# Which side chains suit this cupin face? A nanobody worked through design by design

Target, a cupin from Marinigracilibium pacificum (possibly one domain of it): MHRNDKYSEMSKGTVLILDKIVEYTSSAVNKKTIIKKNTGNITAISFDRGEELTQNSLPFDTFIQVMDGKTEVTIDKKSSKLLKGEAIIIPAHSLYTIKASDERCKIIAIIIKSGYENLSLN

Starting nanobody (VHH): QVQLQESGGGLVQAGGSLRLSCAASGISISSFSLAWYRQTPGKQRERIAIIFRSGDTWYVDSVKGRFTISRDDAKNTMYLQMNSLIPEDTAVYYCNLRRNLLFGEDDFWGRGTQVTVSS

Backbone model:
């Protein structure tokens, strides 16, 4: 795994196969940045069985979609199980955990940040 | 400076029990997933037990029902209770603190403690 690659954006204009962007690694979480801008991020993440990711409250909504396997997402102590193809929006200011317990999983995480939003088109 | 110190290893007869401890200093364990790994000579290090922040646990099949992982966040210590030990459990045991964040990760390891199970 090349740590430098996980913070660099992926090449534009090339077809991506979403569940092939990151690979599983034994006893690890892997991450690959797809898009990284001041206004938002798209990240692919893989979890081996027994891995979890916990995030302190962010001032941004986070969209999570499962690309492979299954996961449990806990938002402020309420848990939801997500299967391949399912998604959840984690509200801004929530504490959350994404856990792979008995099956590994891959997700896409998308954050839209407030700030330098362009004026509306017109 | 983060340090993890395992203790409680040693020589034990098959069928016996040991309790491993891992004391952390320089960081609070409360925000981490905690795990025990073991390694025998010539083999890759194997994760055998996890206790998540929630308190949920996971075990590899070869130790399930015999080993129990626990955490005491107030004492900044985690434990592995090892019962019904067999010679195949002989290994160096390592404690591990892992915290995965959306942007970043932390991964800390102990120095290891030897467990030897004699027949």

No binder here was made or tested: the structures are computed, and every binding effect is a prediction. Numbering runs sequentially along each chain, so it is not a standard antibody scheme.

## The target face and the starting contacts

Cupins are small β-barrel proteins. The face in question is mostly strand, with nonpolar residues (V29, L53, I111) close to charged ones (K31, E51, E52, K99). Loop residues S27, R49 and N56 lie at its edges.

In the starting design, binder R47 and R98 formed salt bridges with target E51, and D56 formed one with K99. S33 hydrogen-bonded to E52. In CDR3, N100, L102 and F103 covered the nonpolar patch, while backbone hydrogen bonds tied the loop to K31, T54 and Q55.

## CDR2 beside E52 and K99, and the CDR3 strand

The first design carried F52L/L101Q, which was predicted to strengthen binding to the target, and it became the current lead. In CDR2, F52 had lain against G50, E52 and K99; L52 kept the last two. In CDR3, position 101 kept its backbone hydrogen bond to K31. Nearby, S54 gained a hydrogen bond to K99, and D56 no longer sat close to the like-charged E72. That better charge balance may have helped, but the two replacements can't be separated.

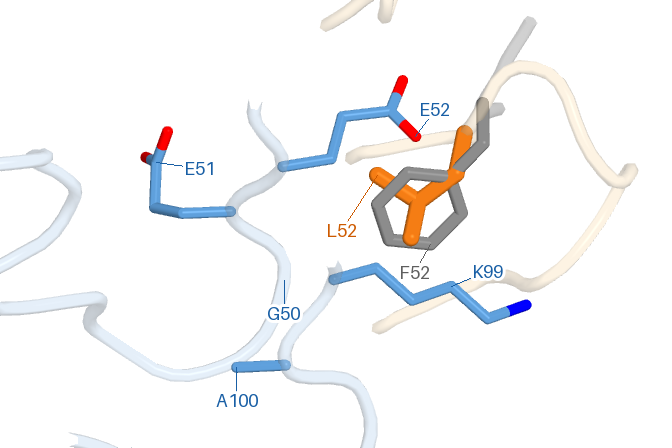
Close-up of F52L, with the old side chain gray, the new one orange, and target residues G50, E51, E52, K99 and A100 blue. These views use one predicted model apiece and draw its polar contacts as dashes; the discussion ignores those that don't recur across predictions.

Next came W58Q/R99L. Under this pair, the predicted affinity moved sharply downward, and the lead stayed put. W58, at the end of CDR2, had rested on target R49, while R99 in CDR3 had no lasting contact. The model found no reliable placement for the variant. Glutamine lacks tryptophan's broad aromatic surface, which may be part of the reason, though the pair doesn't isolate it.

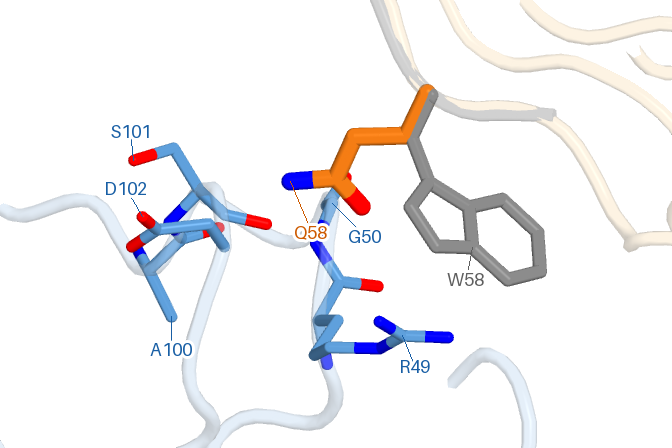
Close-up of W58Q, laid onto the earlier design's pose, with target residues G50, R49, A100, S101 and D102.

The L52W/L102I variant was predicted to bind less tightly than the current lead, so it was dropped. W52 did gain contact: it touched G50, E52 and K99 and hydrogen-bonded to the backbone of G50. I102 still touched L53 and kept its backbone bond to Q55, but lost the one to K31. R53 lost its hydrogen bonds to E52 and T54, and S54 lost K99. Perhaps the bulky tryptophan disturbed its CDR2 neighbors.

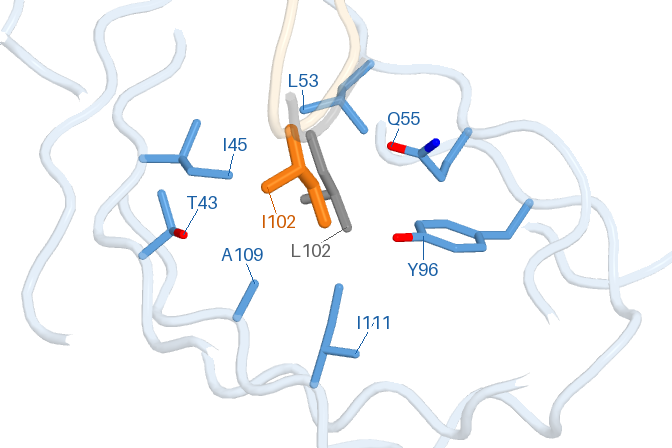
Close-up of L102I, with target residues T43, I45, L53, Q55, Y96, A109 and I111.

For R98Y/L102Y, the predicted effect was strongly unfavorable, and the lead was kept. R98 had paired with E51 and hydrogen-bonded to the backbone of S27; L102 had touched L53 and bonded through its backbone to K31 and Q55. No trustworthy pose emerged for the variant. Tyrosine carries no positive charge to offer E51, a plausible cost, but L102Y may share the blame.

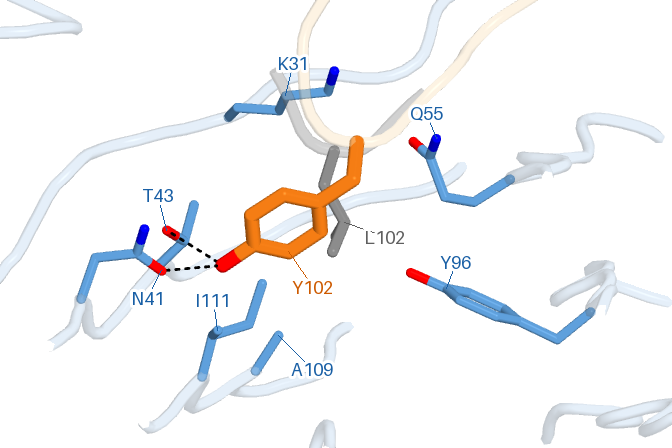
Close-up of L102Y, with target residues K31, N41, T43, Q55, Y96, A109 and I111.

With R98K/D106L, recognition of the target was predicted to improve, and this design became the current lead. K98 kept the salt bridge with E51 but gave up the hydrogen bond to S27. Position 106, further along CDR3, made no steady contact before or after. Lysine preserves the positive charge, which probably explains why the swap was tolerated; the contacts don't show where the gain came from.

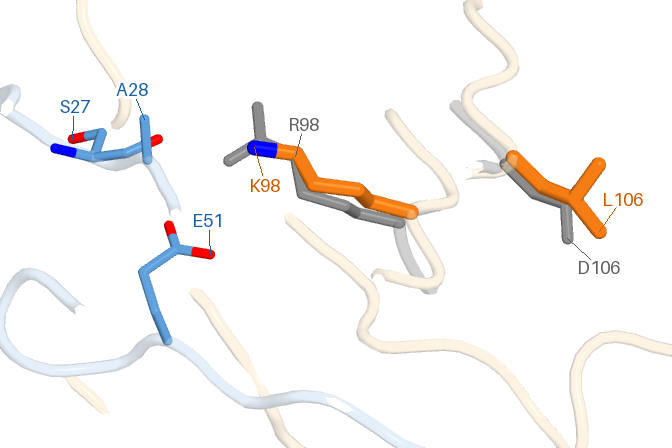
Close-up of R98K and D106L, with target residues S27, A28 and E51.

## CDR1, and CDR2 next to E52

Following F32I, a single replacement in CDR1, binding was predicted to be greatly reduced, and the lead was retained. F32 had only grazed E52, and I32 held no steady contact at all. So slight a contact hardly explains so large a loss. The aromatic ring may instead help shape the binder's own loop.

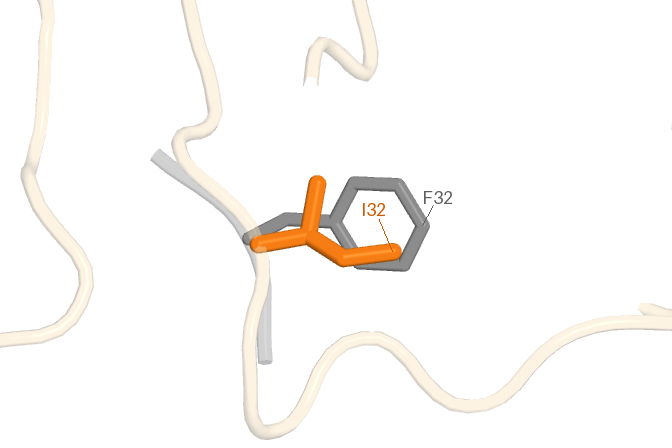
Close-up of F32I, with no target residue close enough to be drawn.

R53T, also made alone, was predicted to strengthen binding and became the current lead. The arginine had reached T97 with a hydrogen bond and lain against E52 and T54. Threonine gave up T54 and T97 but focused on E52, touching it and hydrogen-bonding through both side chain and backbone. A short polar side chain seems to suit this spot better than a long charged one.

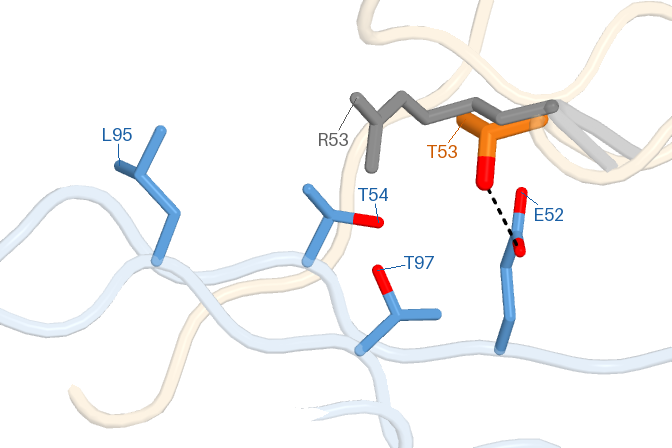
Close-up of R53T, with target residues E52, T54, L95 and T97.

Under S28T/L34A, the predicted affinity did not appreciably move, and the lead was left as it was. Neither CDR1 position had a steady contact with the target, before or after. The one nearby change was that S33 no longer lay against E52. Both replacements are modest in size and away from the target, which fits the flat result.

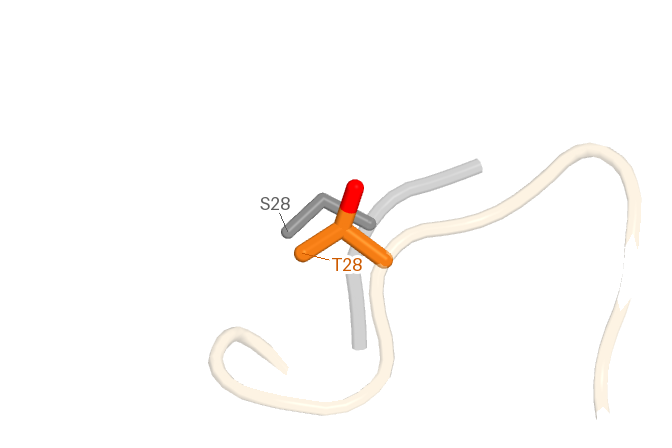
Close-up of S28T, with no target residue close enough to be drawn.

## The CDR3 tip over L53 and I111

The L52R/L102S variant was predicted to bind far less tightly than the current lead, which stood. L52 had rested on E52 and K99, and L102 on L53 and I111. The variant had no dependable pose. Arginine would bring positive charge toward K99, and serine offers little nonpolar surface for L53 and I111; either could hurt, and the pair doesn't say which did.

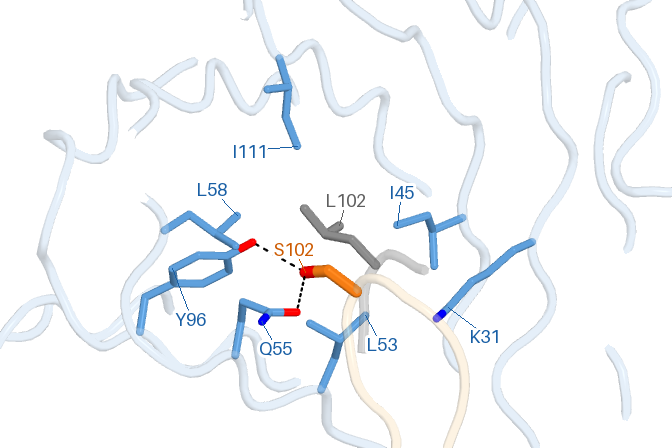
Close-up of L102S, with target residues K31, I45, L53, Q55, L58, Y96 and I111.

F32R/G104L followed, with a strongly unfavorable predicted effect, so the lead didn't change. F32 had barely met E52, while G104 had given a backbone hydrogen bond to K31. Again the binder could not be placed with confidence. Losing the ring at position 32 may be enough to explain this, since F32I alone was also very costly, but G104L was not tested separately.

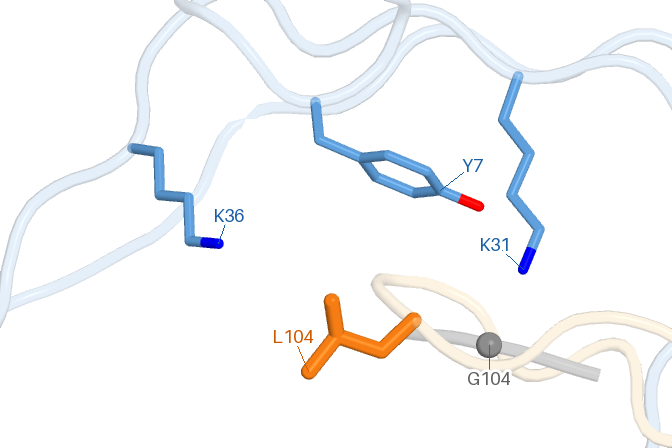
Close-up of G104L, with target residues Y7, K31 and K36.

With N100L, made alone, recognition was predicted to deteriorate, and the lead was kept. N100 had touched V29 and L53, and its side chain had hydrogen-bonded to the backbone of E52. L100 kept both nonpolar contacts, added K31 and held the backbone pairing with T54, but a leucine side chain cannot hydrogen-bond. That loss probably outweighed the extra nonpolar contact. R47 also lost its bond to the backbone of R49.

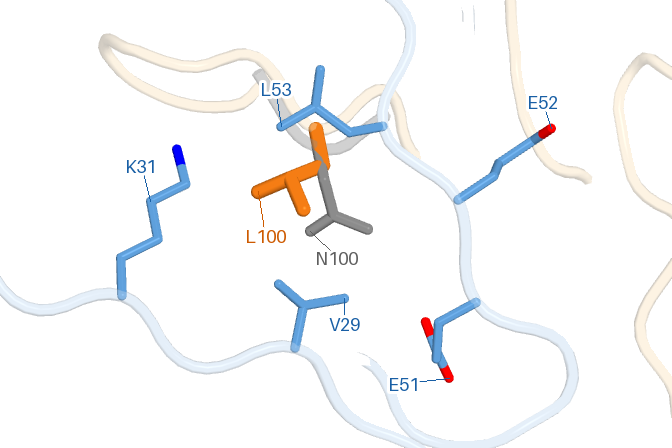
Close-up of N100L, with target residues V29, K31, E51, E52 and L53.

Following R99N/L102S, binding was predicted to be greatly reduced, leaving the lead in place. By this stage R99 was hydrogen-bonding to N56 and to the backbone of T54, and L102 was still covering L53 and I111. The variant gave no reliable pose. The small, polar S102 is a poor match for that nonpolar pair, though the shorter N99 may also have contributed.

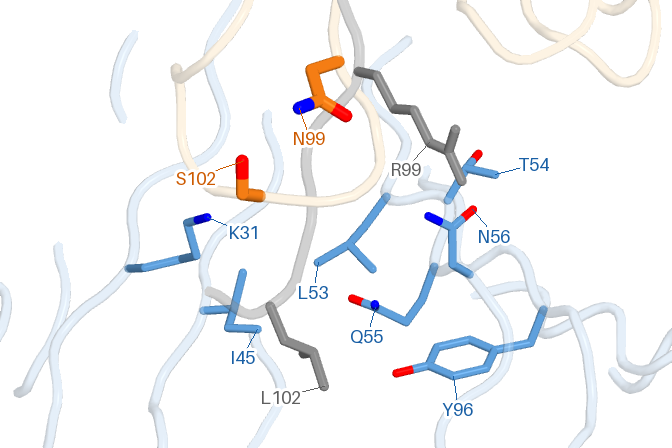
Close-up of L102S and R99N, laid onto the earlier design's pose, with target residues K31, I45, L53, T54, Q55, N56 and Y96.

F32Y/F103T was predicted to weaken binding severely, and the lead remained. F103 had lain against N41 and I111; F32 had only brushed E52. No convincing placement was found. Threonine is much smaller than phenylalanine and probably covers I111 poorly, but F32Y, which adds a hydroxyl, can't be cleared.

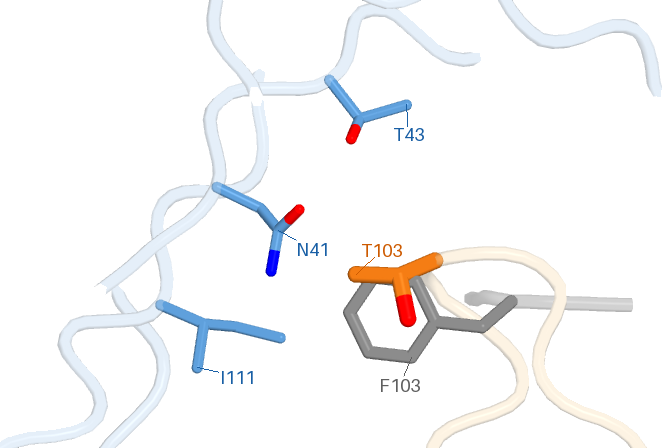
Close-up of F103T, with target residues N41, T43 and I111.

Under R99Q/L102W, the predicted affinity moved downward, and the lead held. W102 touched I45, L53, I64, A109 and I111 and kept backbone bonds to K31 and Q55. Yet Q99 only skimmed T54, losing arginine's hydrogen bonds, while F103 lost N41 and S33 lost E52. The large ring may have displaced its neighbors, so more contact at one position did not mean a better interface.

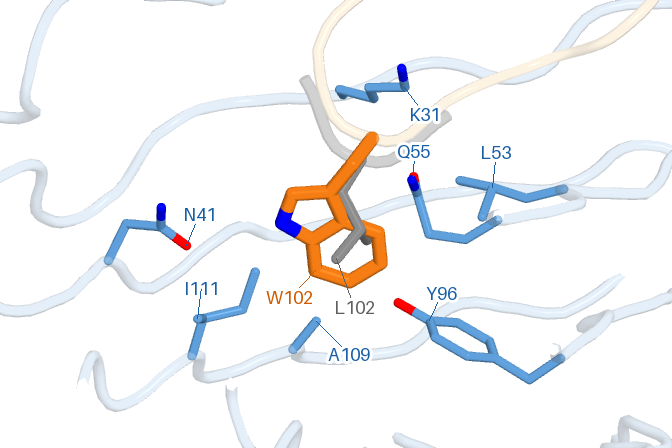
Close-up of L102W, with target residues K31, N41, L53, Q55, Y96, A109 and I111.

The T53R/F103L variant was predicted to bind less tightly than the current lead, which was kept. R53 regained hydrogen bonds to T54 and T97 but lost the side-chain bond to E52. L103 merely grazed K31, N41 and Q55, where F103 had lain firmly against N41 and I111. Leucine's smaller, non-aromatic side chain may cover less here, and the return to arginine may have added to the cost.

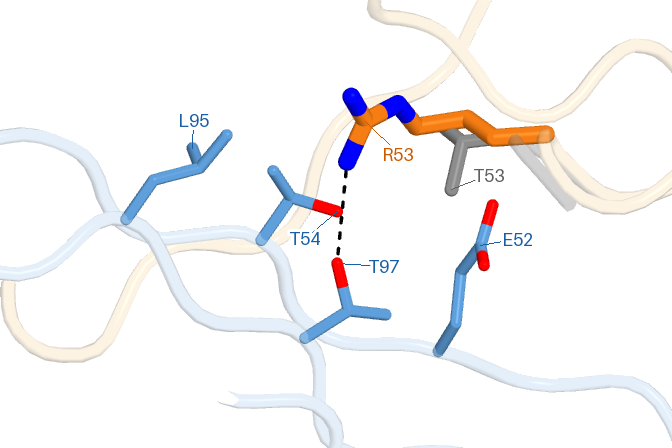
Close-up of T53R, with target residues E52, T54, L95 and T97.

For R99L/G104Y/E105K, the predicted effect was favorable, and this design became the current lead. L99 only brushed T54, Y104 only brushed K31, and K105 touched nothing steadily. N100 lost its contact with L53 and its bond to the backbone of E52. In exchange, Q101 rested on Q55 and hydrogen-bonded to the backbone of T54, and W58 met G50. Q101 may have made up for the lost arginine, but credit can't be divided among the three.

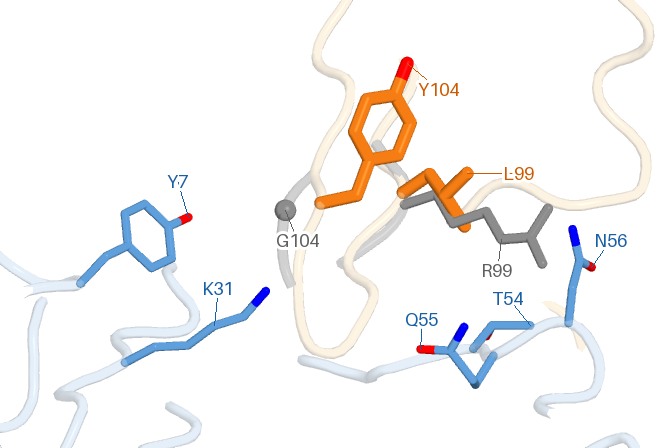
Close-up of R99L and G104Y, with target residues Y7, K31, T54, Q55 and N56.

## The finished binder

The last design was the overall best, predicted to bind far better than the start, with a confidently modelled interface. It carries F52L/R53T/R98K/R99L/L101Q/G104Y/E105K/D106L.

Final nanobody: QVQLQESGGGLVQAGGSLRLSCAASGISISSFSLAWYRQTPGKQRERIAIILTSGDTWYVDSVKGRFTISRDDAKNTMYLQMNSLIPEDTAVYYCNLKLNQLFYKLDFWGRGTQVTVSS

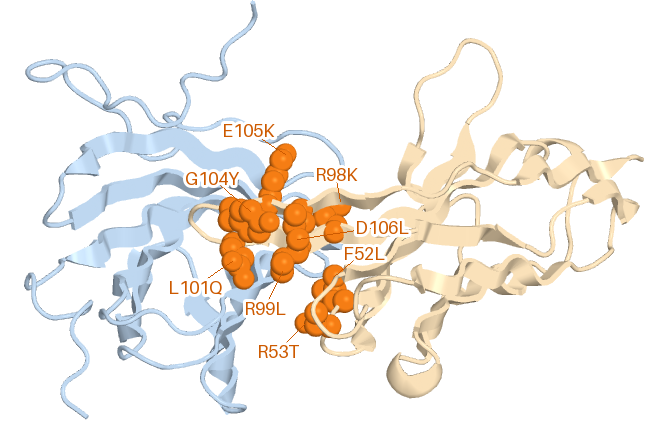
The whole final complex, with the target pale blue, the binder pale orange, and side chains that differ from the start shown as orange spheres.

## What this target wants from a binder

The predictions favor a positive side chain at 98, facing E51: arginine and lysine both served, while tyrosine, in a pair, did not. R47 supports the same acidic spot. Around K99, they favor D56 and S54, with a modest nonpolar residue at 52. Leucine did well there; tryptophan and arginine appeared only in losing pairs.

Opposite E52, the clearest lesson is a short polar residue at 53, since R53T won alone. At 100, asparagine beat leucine in a direct test, although the final design no longer shows its side-chain bond to E52.

At the CDR3 tip, leucine at 102 and phenylalanine at 103 look worth keeping. Isoleucine, tyrosine, serine and tryptophan at 102, and threonine and leucine at 103, all lost, but always alongside another change. Glutamine at 101 fits well beside T54 and Q55.

Keep F32 even though it hardly meets the target: F32I alone was very costly. W58 also deserves caution, because its loss came with R99L, which later sat in a winning design. Above all, the predictions warn against small polar residues over L53 and I111, against losing the positive charge near E51, and against judging a bulky side chain by its own contacts alone.